The starting design is a 67-residue minibinder that lays its third helix across a mostly helical patch of the target, a CBS domain-containing protein from Lysobacter.

Target: MSRSNTVRELIKRAPITTNPTDPLSEAYRLMREHDVSQLPVLDGGHIAGIVDESDILLHVYGDPKRFADPVSIAMVTRLELTPAGASLETLLPIFERGHVAMIAENGKLTGLITRVDLLDWLGSAVA

Starting design: SPTPRQLRLQRRLAELAEQLRRAMAAAGIPPGDPPRVQRDRRQRPPVIVRLERQIVEVVHELYEEMQ

The predicted pose of the binder on its target:
């Protein structure tokens, strides 16, 4: 029995990442350099969290010096992870909540997938 | 005392913060801290996403001035 069209099929590239000890200023520069709004946070190759521009904003808004603080202080650590082998339909509730899908295998991050990524993939499969 | 550039950045920050507050009100988003989640920014109103990025950039420029 073959299984087709799993979440793995949507992964185009490895995500740009940061680590918990990097300063928020470096995480922000990576976001700007790579035109991404969020970075998975890896510690020794394992998923430790995710930080986005809104997390940075909340932390630095009142004091620009807080850009020197480590990513770990602003990152989100309670994560919803999706296995790479999961069917594409498992993504729909995640997208309905307005979230990105964090794709993982054995605690290792393999991709970040959005609703637009799914739509683009479906459009390219139509011929 | 603040430099002329710092004064311009502080003014721009105040203007952007006011624009963000108005955009959030127009979108029906209550004031306060939103839940920290793995949000898809492309499903948020584009004006709010843009204003948040502009504010972070201004704060970062102020941080750079302090180095």
């Amino acid at each position: 029995m073959s299984r087709s069209n799993t979440v793995r099929e949507l992964i185009k590239r490895a995500p740009i990442t940061t680590n918990p000890t990097d300063p928020l200023s470096e995480a922000y520069r990576l976001m700007r350099e790579h035109d991404v709004s969020q970075l998975p946070v890896l510690d020794g190759g394992h998923i430790a969290g995710i930080v986005d521009e809104s997390d940075i904003l909340l932390h630095v808004y009142g004091d620009p010096k807080r850009f020197a603080d480590p990513v770990s202080i602003a990152m989100v650590t309670r994560l919803e992870l999706t296995p790479a082998g999961a069917s594409l339909e498992t993504l729909l509730p995640i997208f309905e909540r307005g979230h990105v899908a964090m794709i993982a295998e054995n605690g290792k991050l393999t991709g970040l997938i959005t609703r637009v990524d799914l739509l683009d993939w479906l459009g390219s499969a139509v011929a | 005392s603040p430099t002329p550039r710092q004064l311009r950045l502080q003014r721009r920050l105040a203007e952007l913060a006011e624009q963000l507050r108005r955009a959030m009100a127009a979108a029906g988003i209550p004031p306060g801290d939103p839940p920290r989640v793995q949000r898809d920014r492309r499903q948020r109103p584009p004006v709010i996403v843009r204003l948040e990025r502009q504010i972070v950039e201004v704060v970062h420029e102020l941080y750079e001035e302090m180095q």

Along that helix, V56, V59, H60 and Y63 cover a largely nonpolar surface formed by target Y28, L57, V60, P64 and F67. Binder R39, R53, E57 and E64 add salt bridges to target D52, E53, R32 and R29, respectively. All structures and binding outcomes here are computed, and none has been tested by experiment. Each candidate is made from, and compared with, the best design so far, called the template.

## Positions 53 and 63

What does R53Y/Y63E do, given that R53 pairs with target E53 and Y63 rests against target S25, P64, K65, F67 and A68?

It is predicted to weaken binding greatly. The binder sits differently, with Y53 against target R32 and E63 reaching only P64. Losing a salt bridge and putting a charge in an aromatic ring's place could both contribute.

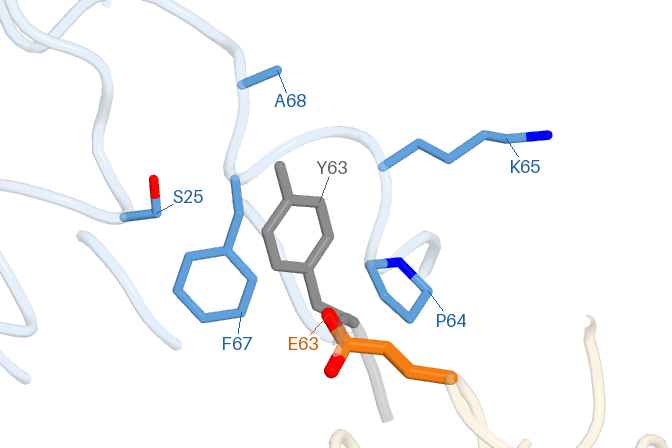
Y63E beside target S25, P64 and F67, with the old side chain gray, the new one orange and target residues blue. Here and below, any dashes link polar atoms that lie close in one sampled model; the discussion ignores those that don't recur across predictions.

## Histidine and tryptophan

What if the same salt-bridging arginine and nestled tyrosine undergo R53H/Y63W?

Predicted binding is about level, and the template stays. H53 hydrogen-bonds to target R32 and E53, while W63 meets P64, K65 and F67. Each replacement seems to preserve enough of the original chemistry.

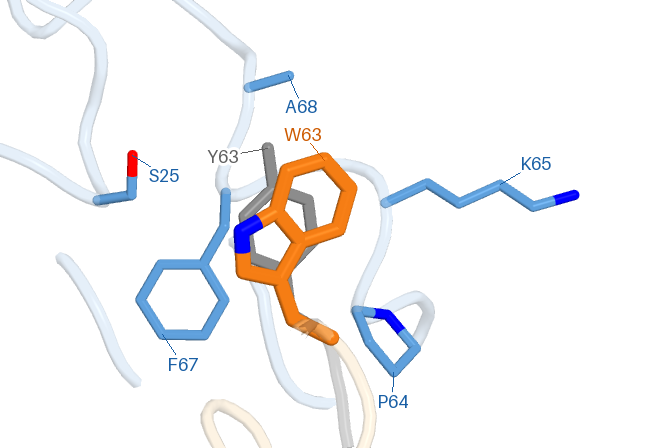
Y63W with target P64, K65 and F67.

## Positions 39 and 40

Binder R39 pairs with target D52, and loop residue D40 grazes G98 and H99. How does R39D/D40E fare?

This candidate is predicted to weaken binding. D39 only brushes target R97 and H99, and E40 finds no lasting partner. The charge reversal, which removes the bridge to D52, is a likely cause.

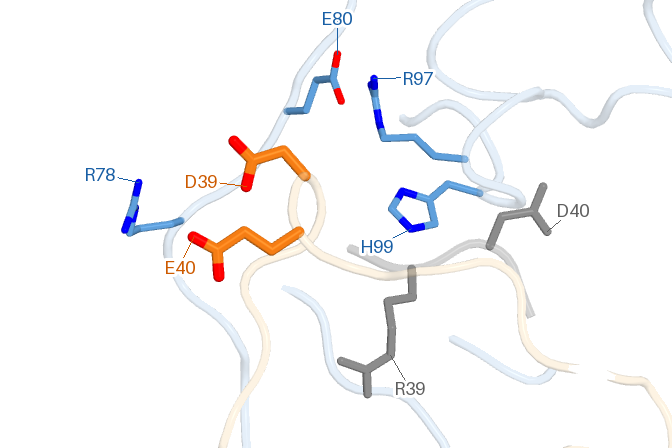
R39D/D40E near target R97 and H99, with the old binder overlaid on the new pose.

## Positions 40 and 63

What comes of D40E/Y63P, which alters that lightly engaged loop residue and the tyrosine beside target P64 and F67?

Predicted binding weakens sharply, and the binder cannot be placed reliably. Proline offers no aromatic surface and tends to disrupt helices, making it the likelier culprit.

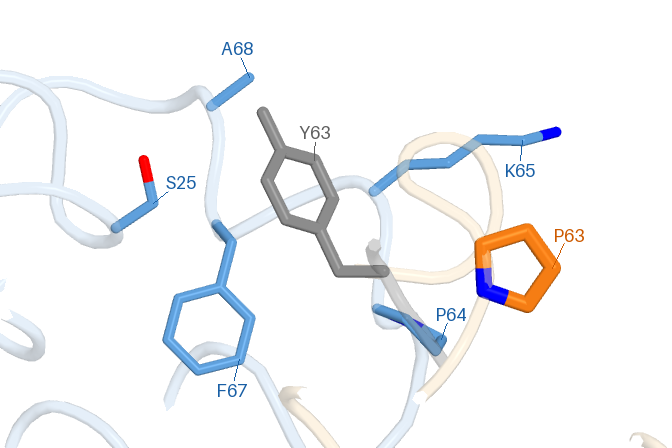
Y63P, overlaid on the template's pose, near target P64 and F67.

## Tyrosine and leucine

How does R53Y/Y63L compare with the arginine at target E53 and the tyrosine at target P64 and F67?

The pair is predicted to weaken binding severely, leaving no dependable arrangement to inspect. Tyrosine cannot form the salt bridge, and leucine may fit poorly where a flat ring lay.

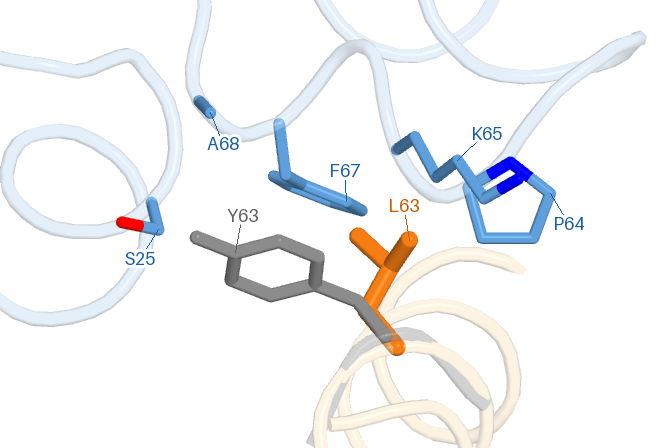
Y63L, overlaid on the template's pose, near target S25, P64 and F67.

## Positions 38 and 63

Binder Q38, in the second helix, touches target H99, while Y63 lies by P64 and F67. What follows from Q38V/Y63I?

A large weakening is predicted, and the binding position becomes uncertain. Branched isoleucine may fail to cover the tyrosine's site, though the two changes cannot be separated.

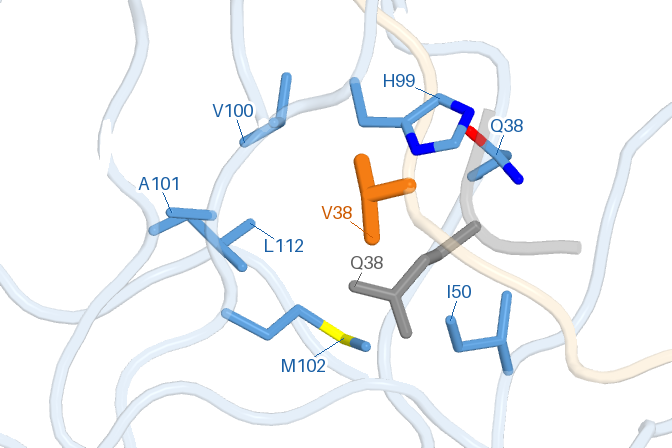
Binder Q38V near target H99, V100 and A101.

## Positions 39 and 62

What about R39E/L62F, where R39 bridges to target D52 and L62 leans on target P64?

Binding is predicted to be much weaker, with no trustworthy complex. Glutamate could be repelled by D52, and phenylalanine may crowd P64.

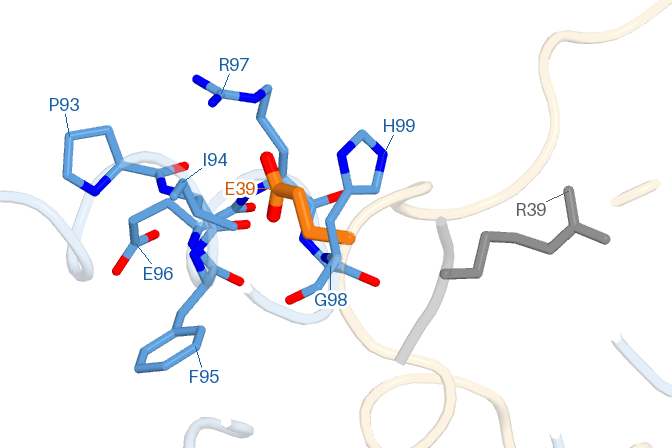
R39E, overlaid on the template's pose, near target E96, R97 and H99.

## Positions 63 and 66

Near the binder's end, Y63 and M66 both contact target P64 and K65. What is the effect of Y63F/M66A?

These changes are predicted to weaken binding greatly, and no clear placement emerges. The ring survives, so the missing hydroxyl, the lost methionine packing or both may be responsible.

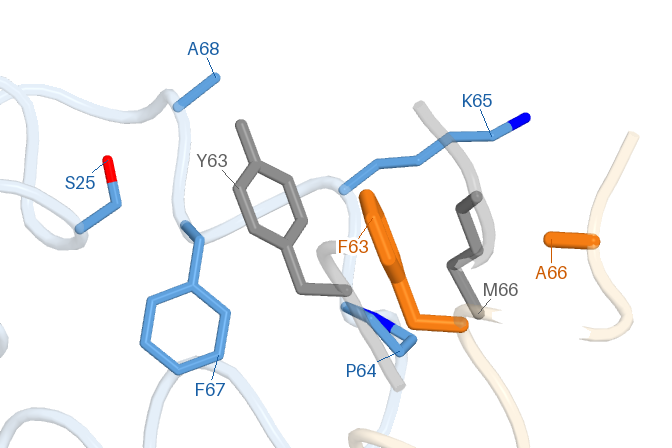
Y63F/M66A with target P64, K65 and F67.

## Positions 38 and 59

Binder Q38 meets target H99, and V59 sits among target V60, P64 and F67. What does Q38K/V59I bring?

It is predicted to strengthen binding, and both changes enter the template. I59 keeps the valine's partners and adds target Y61, while binder R36 reaches target L58. K38 has no consistent contact, so fuller nonpolar packing by isoleucine is the more plausible explanation, though it is not tested alone.

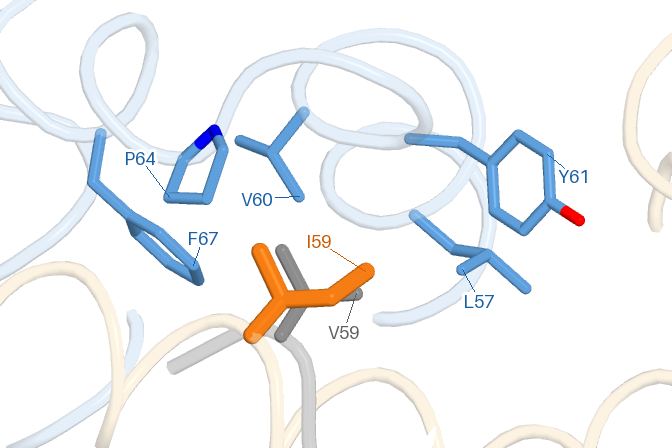
V59I among target V60, Y61, P64 and F67.

## Positions 56 and 63

With V56 against target Y28 and L57, and Y63 against the patch around P64, how does V56F/Y63I do?

Predicted binding falls far below the template's, and the binder has no reliable position. Both candidates containing Y63I fare badly, which casts suspicion on it, but F56 might also be too bulky.

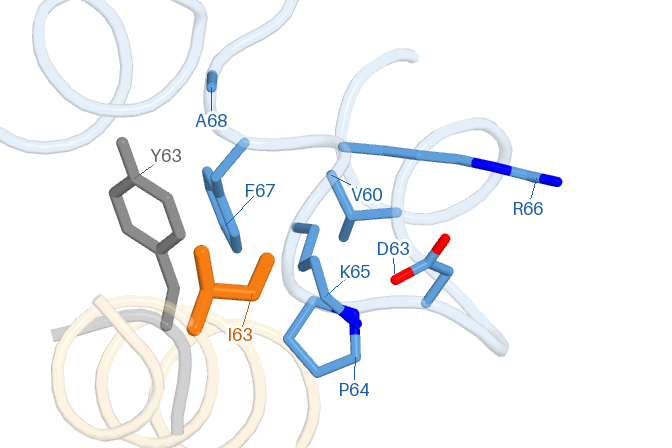
Y63I, overlaid on the template's pose, near target P64, K65 and F67.

## Positions 34 and 53

Binder P34, in the second helix, touches target L58 and Y61, while R53 bridges to E53 and lies against the like-charged R32. What happens with P34L/R53E?

The candidate is predicted to weaken binding substantially. L34 skims target V76 and R78, and E53 has no stable partner. The binder shifts, bringing its A17, L20 and R21 onto target L58 or Y61 while losing contacts with V60 and S25. Repulsion from target E53 and loss of the rigid proline may both drive the move.

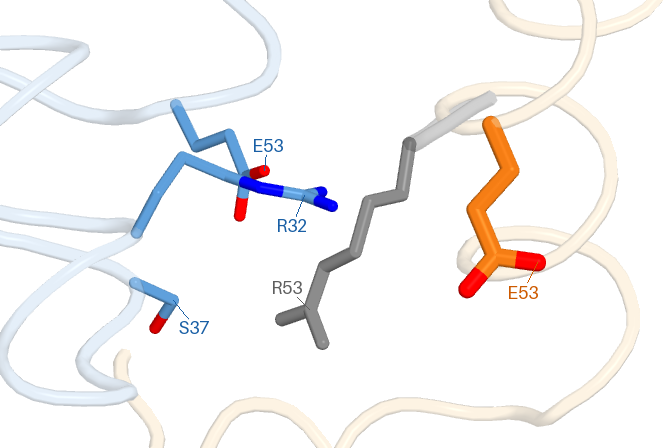
Binder R53E with target R32, S37 and E53.

## Positions 40 and 41

In the binder's loop, D40 brushes target R97 and G98, and R41 grazes G98. Does D40E/R41K matter?

Predicted binding hardly moves, so the template is kept. E40 lightly touches target H99, and K41 does the same at G98. Both charges are conserved, which may explain the tolerance. Binder R36 leaves target L58 and binder E64 loses its bridge to R29, at little apparent cost.

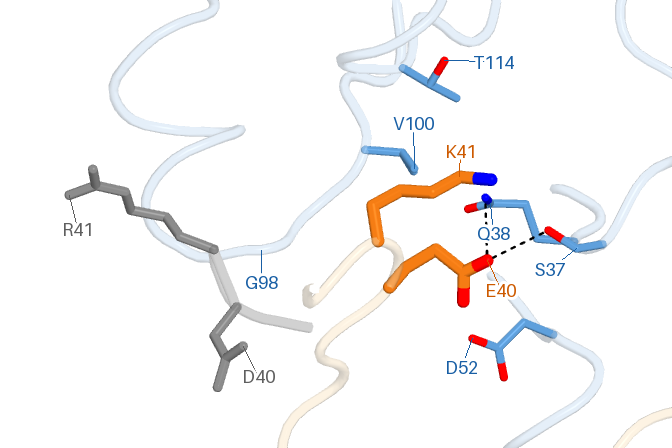
D40E/R41K near target D52 and G98, with the old binder overlaid on the new pose.

## Positions 56 and 60

V56 contacts target Y28 and L57, and H60 contacts target S25, Y28 and F67. Where does V56A/H60F lead?

Binding is predicted to stay about the same, and neither change is kept. Both new residues retain those partners. Binder E57 gains a backbone hydrogen bond with target Y28, while R36 loses L58. The larger ring might offset the smaller alanine, or each change may be neutral.

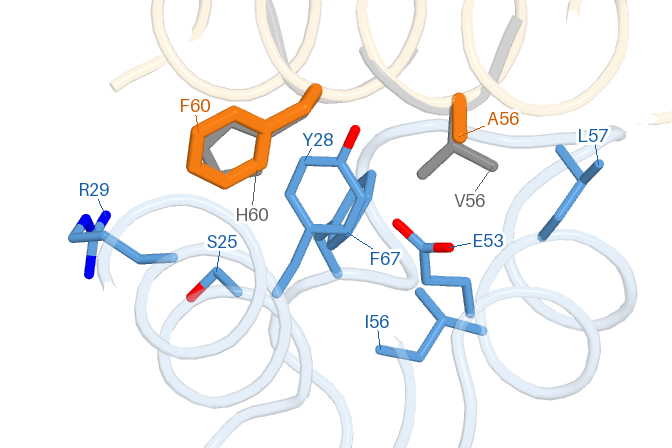
V56A/H60F with target S25, Y28, L57 and F67.

## Positions 34 and 60

How does P34M/H60M affect the proline at target L58 and Y61 and the histidine at target S25, Y28 and F67?

The prediction is essentially unchanged, and the template stands. M34 keeps target Y61, M60 meets S25, R29 and F67, and binder R36 again leaves L58. Flexible methionine seems able to adapt to both sites.

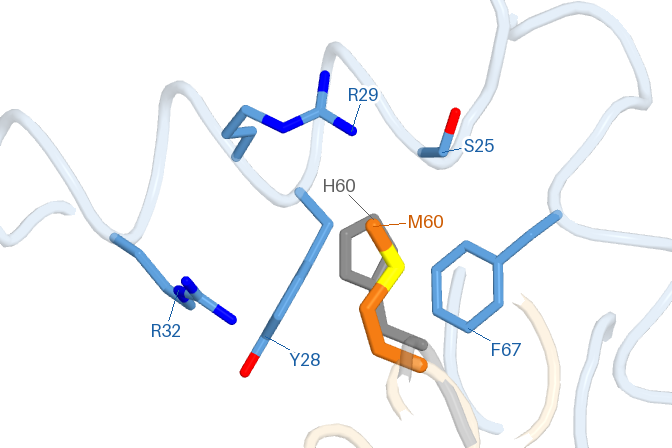
H60M with target S25, Y28, R29 and F67.

## Positions 41 and 52

Binder R41 skims target G98, and E52 rests on target L57. What results from R41N/E52F?

Weaker binding is predicted. N41 makes no persistent contact, F52 touches target S54 as well as L57, and binder R36 loses L58. These contacts do not clearly explain the decline, though removing a positive charge near target D52 might contribute.

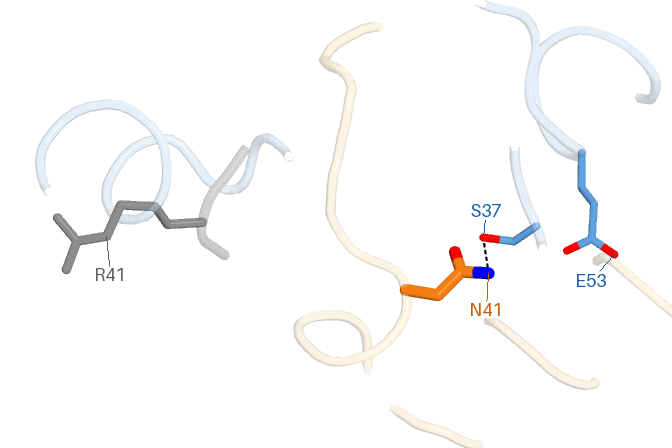
R41N with target S37 and E53, the old binder overlaid on the new pose.

## Positions 52 and 56

E52 and V56 both touch target L57, and V56 also meets Y28. What does E52N/V56L do?

It is predicted to strengthen binding and becomes the template. N52 keeps target L57, while L56 adds E53, I56 and F67 to the valine's partners. Binder R36, R53 and E64 lose their contacts with target L58, R32 and R29, respectively. Leucine probably fills the site better, and removing an acid near target E53 may also help.

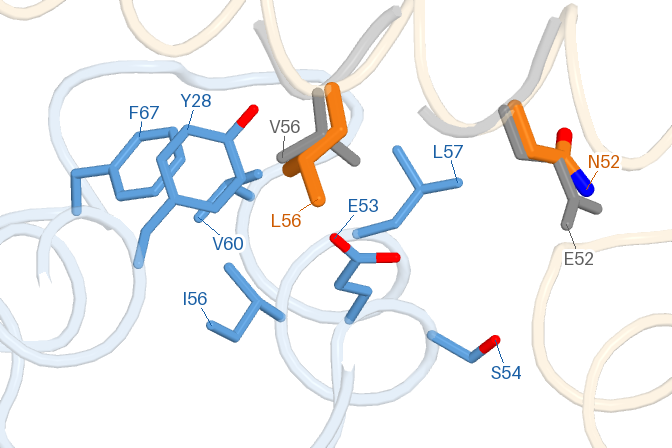
E52N/V56L with target Y28, E53, I56, L57 and F67.

## What the target wants

The best design overall carries Q38K/E52N/V56L/V59I and is predicted, with a confidently modelled interface, to bind more strongly than the start.

Final design: SPTPRQLRLQRRLAELAEQLRRAMAAAGIPPGDPPRVKRDRRQRPPVIVRLNRQILEVIHELYEEMQ

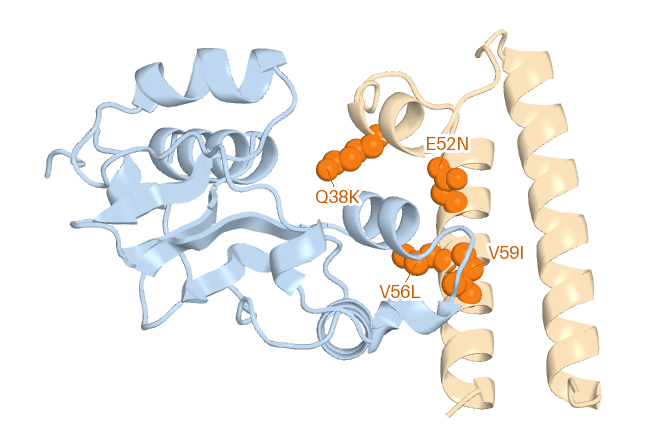
The final complex, with the target pale blue, the binder pale orange and side chains that differ from the start as orange spheres.

The predictions favor a helix that fills the surface around target Y28, L57, V60, P64 and F67 with medium-sized aliphatic side chains: leucine at binder position 56 and isoleucine at 59, although each arrives with a second change. Position 63 appears to need tyrosine or tryptophan, whereas 60 accepts histidine, phenylalanine or methionine in the combinations tried. Binder P34 and I55 cover target Y61, and L62 and M66 flank P64.

Around this core, the predictions favor complementary polar groups. Arginine or histidine at binder position 53 suits target E53, and binder E57 pairs with R32. A positive residue faces target D52, supplied by R39 at the start and R41 in the final design. The changes to avoid, all seen only in paired substitutions, are acids at 39, glutamate or tyrosine at 53, nonaromatic residues at 63, and the combinations Y63F/M66A and R41N/E52F.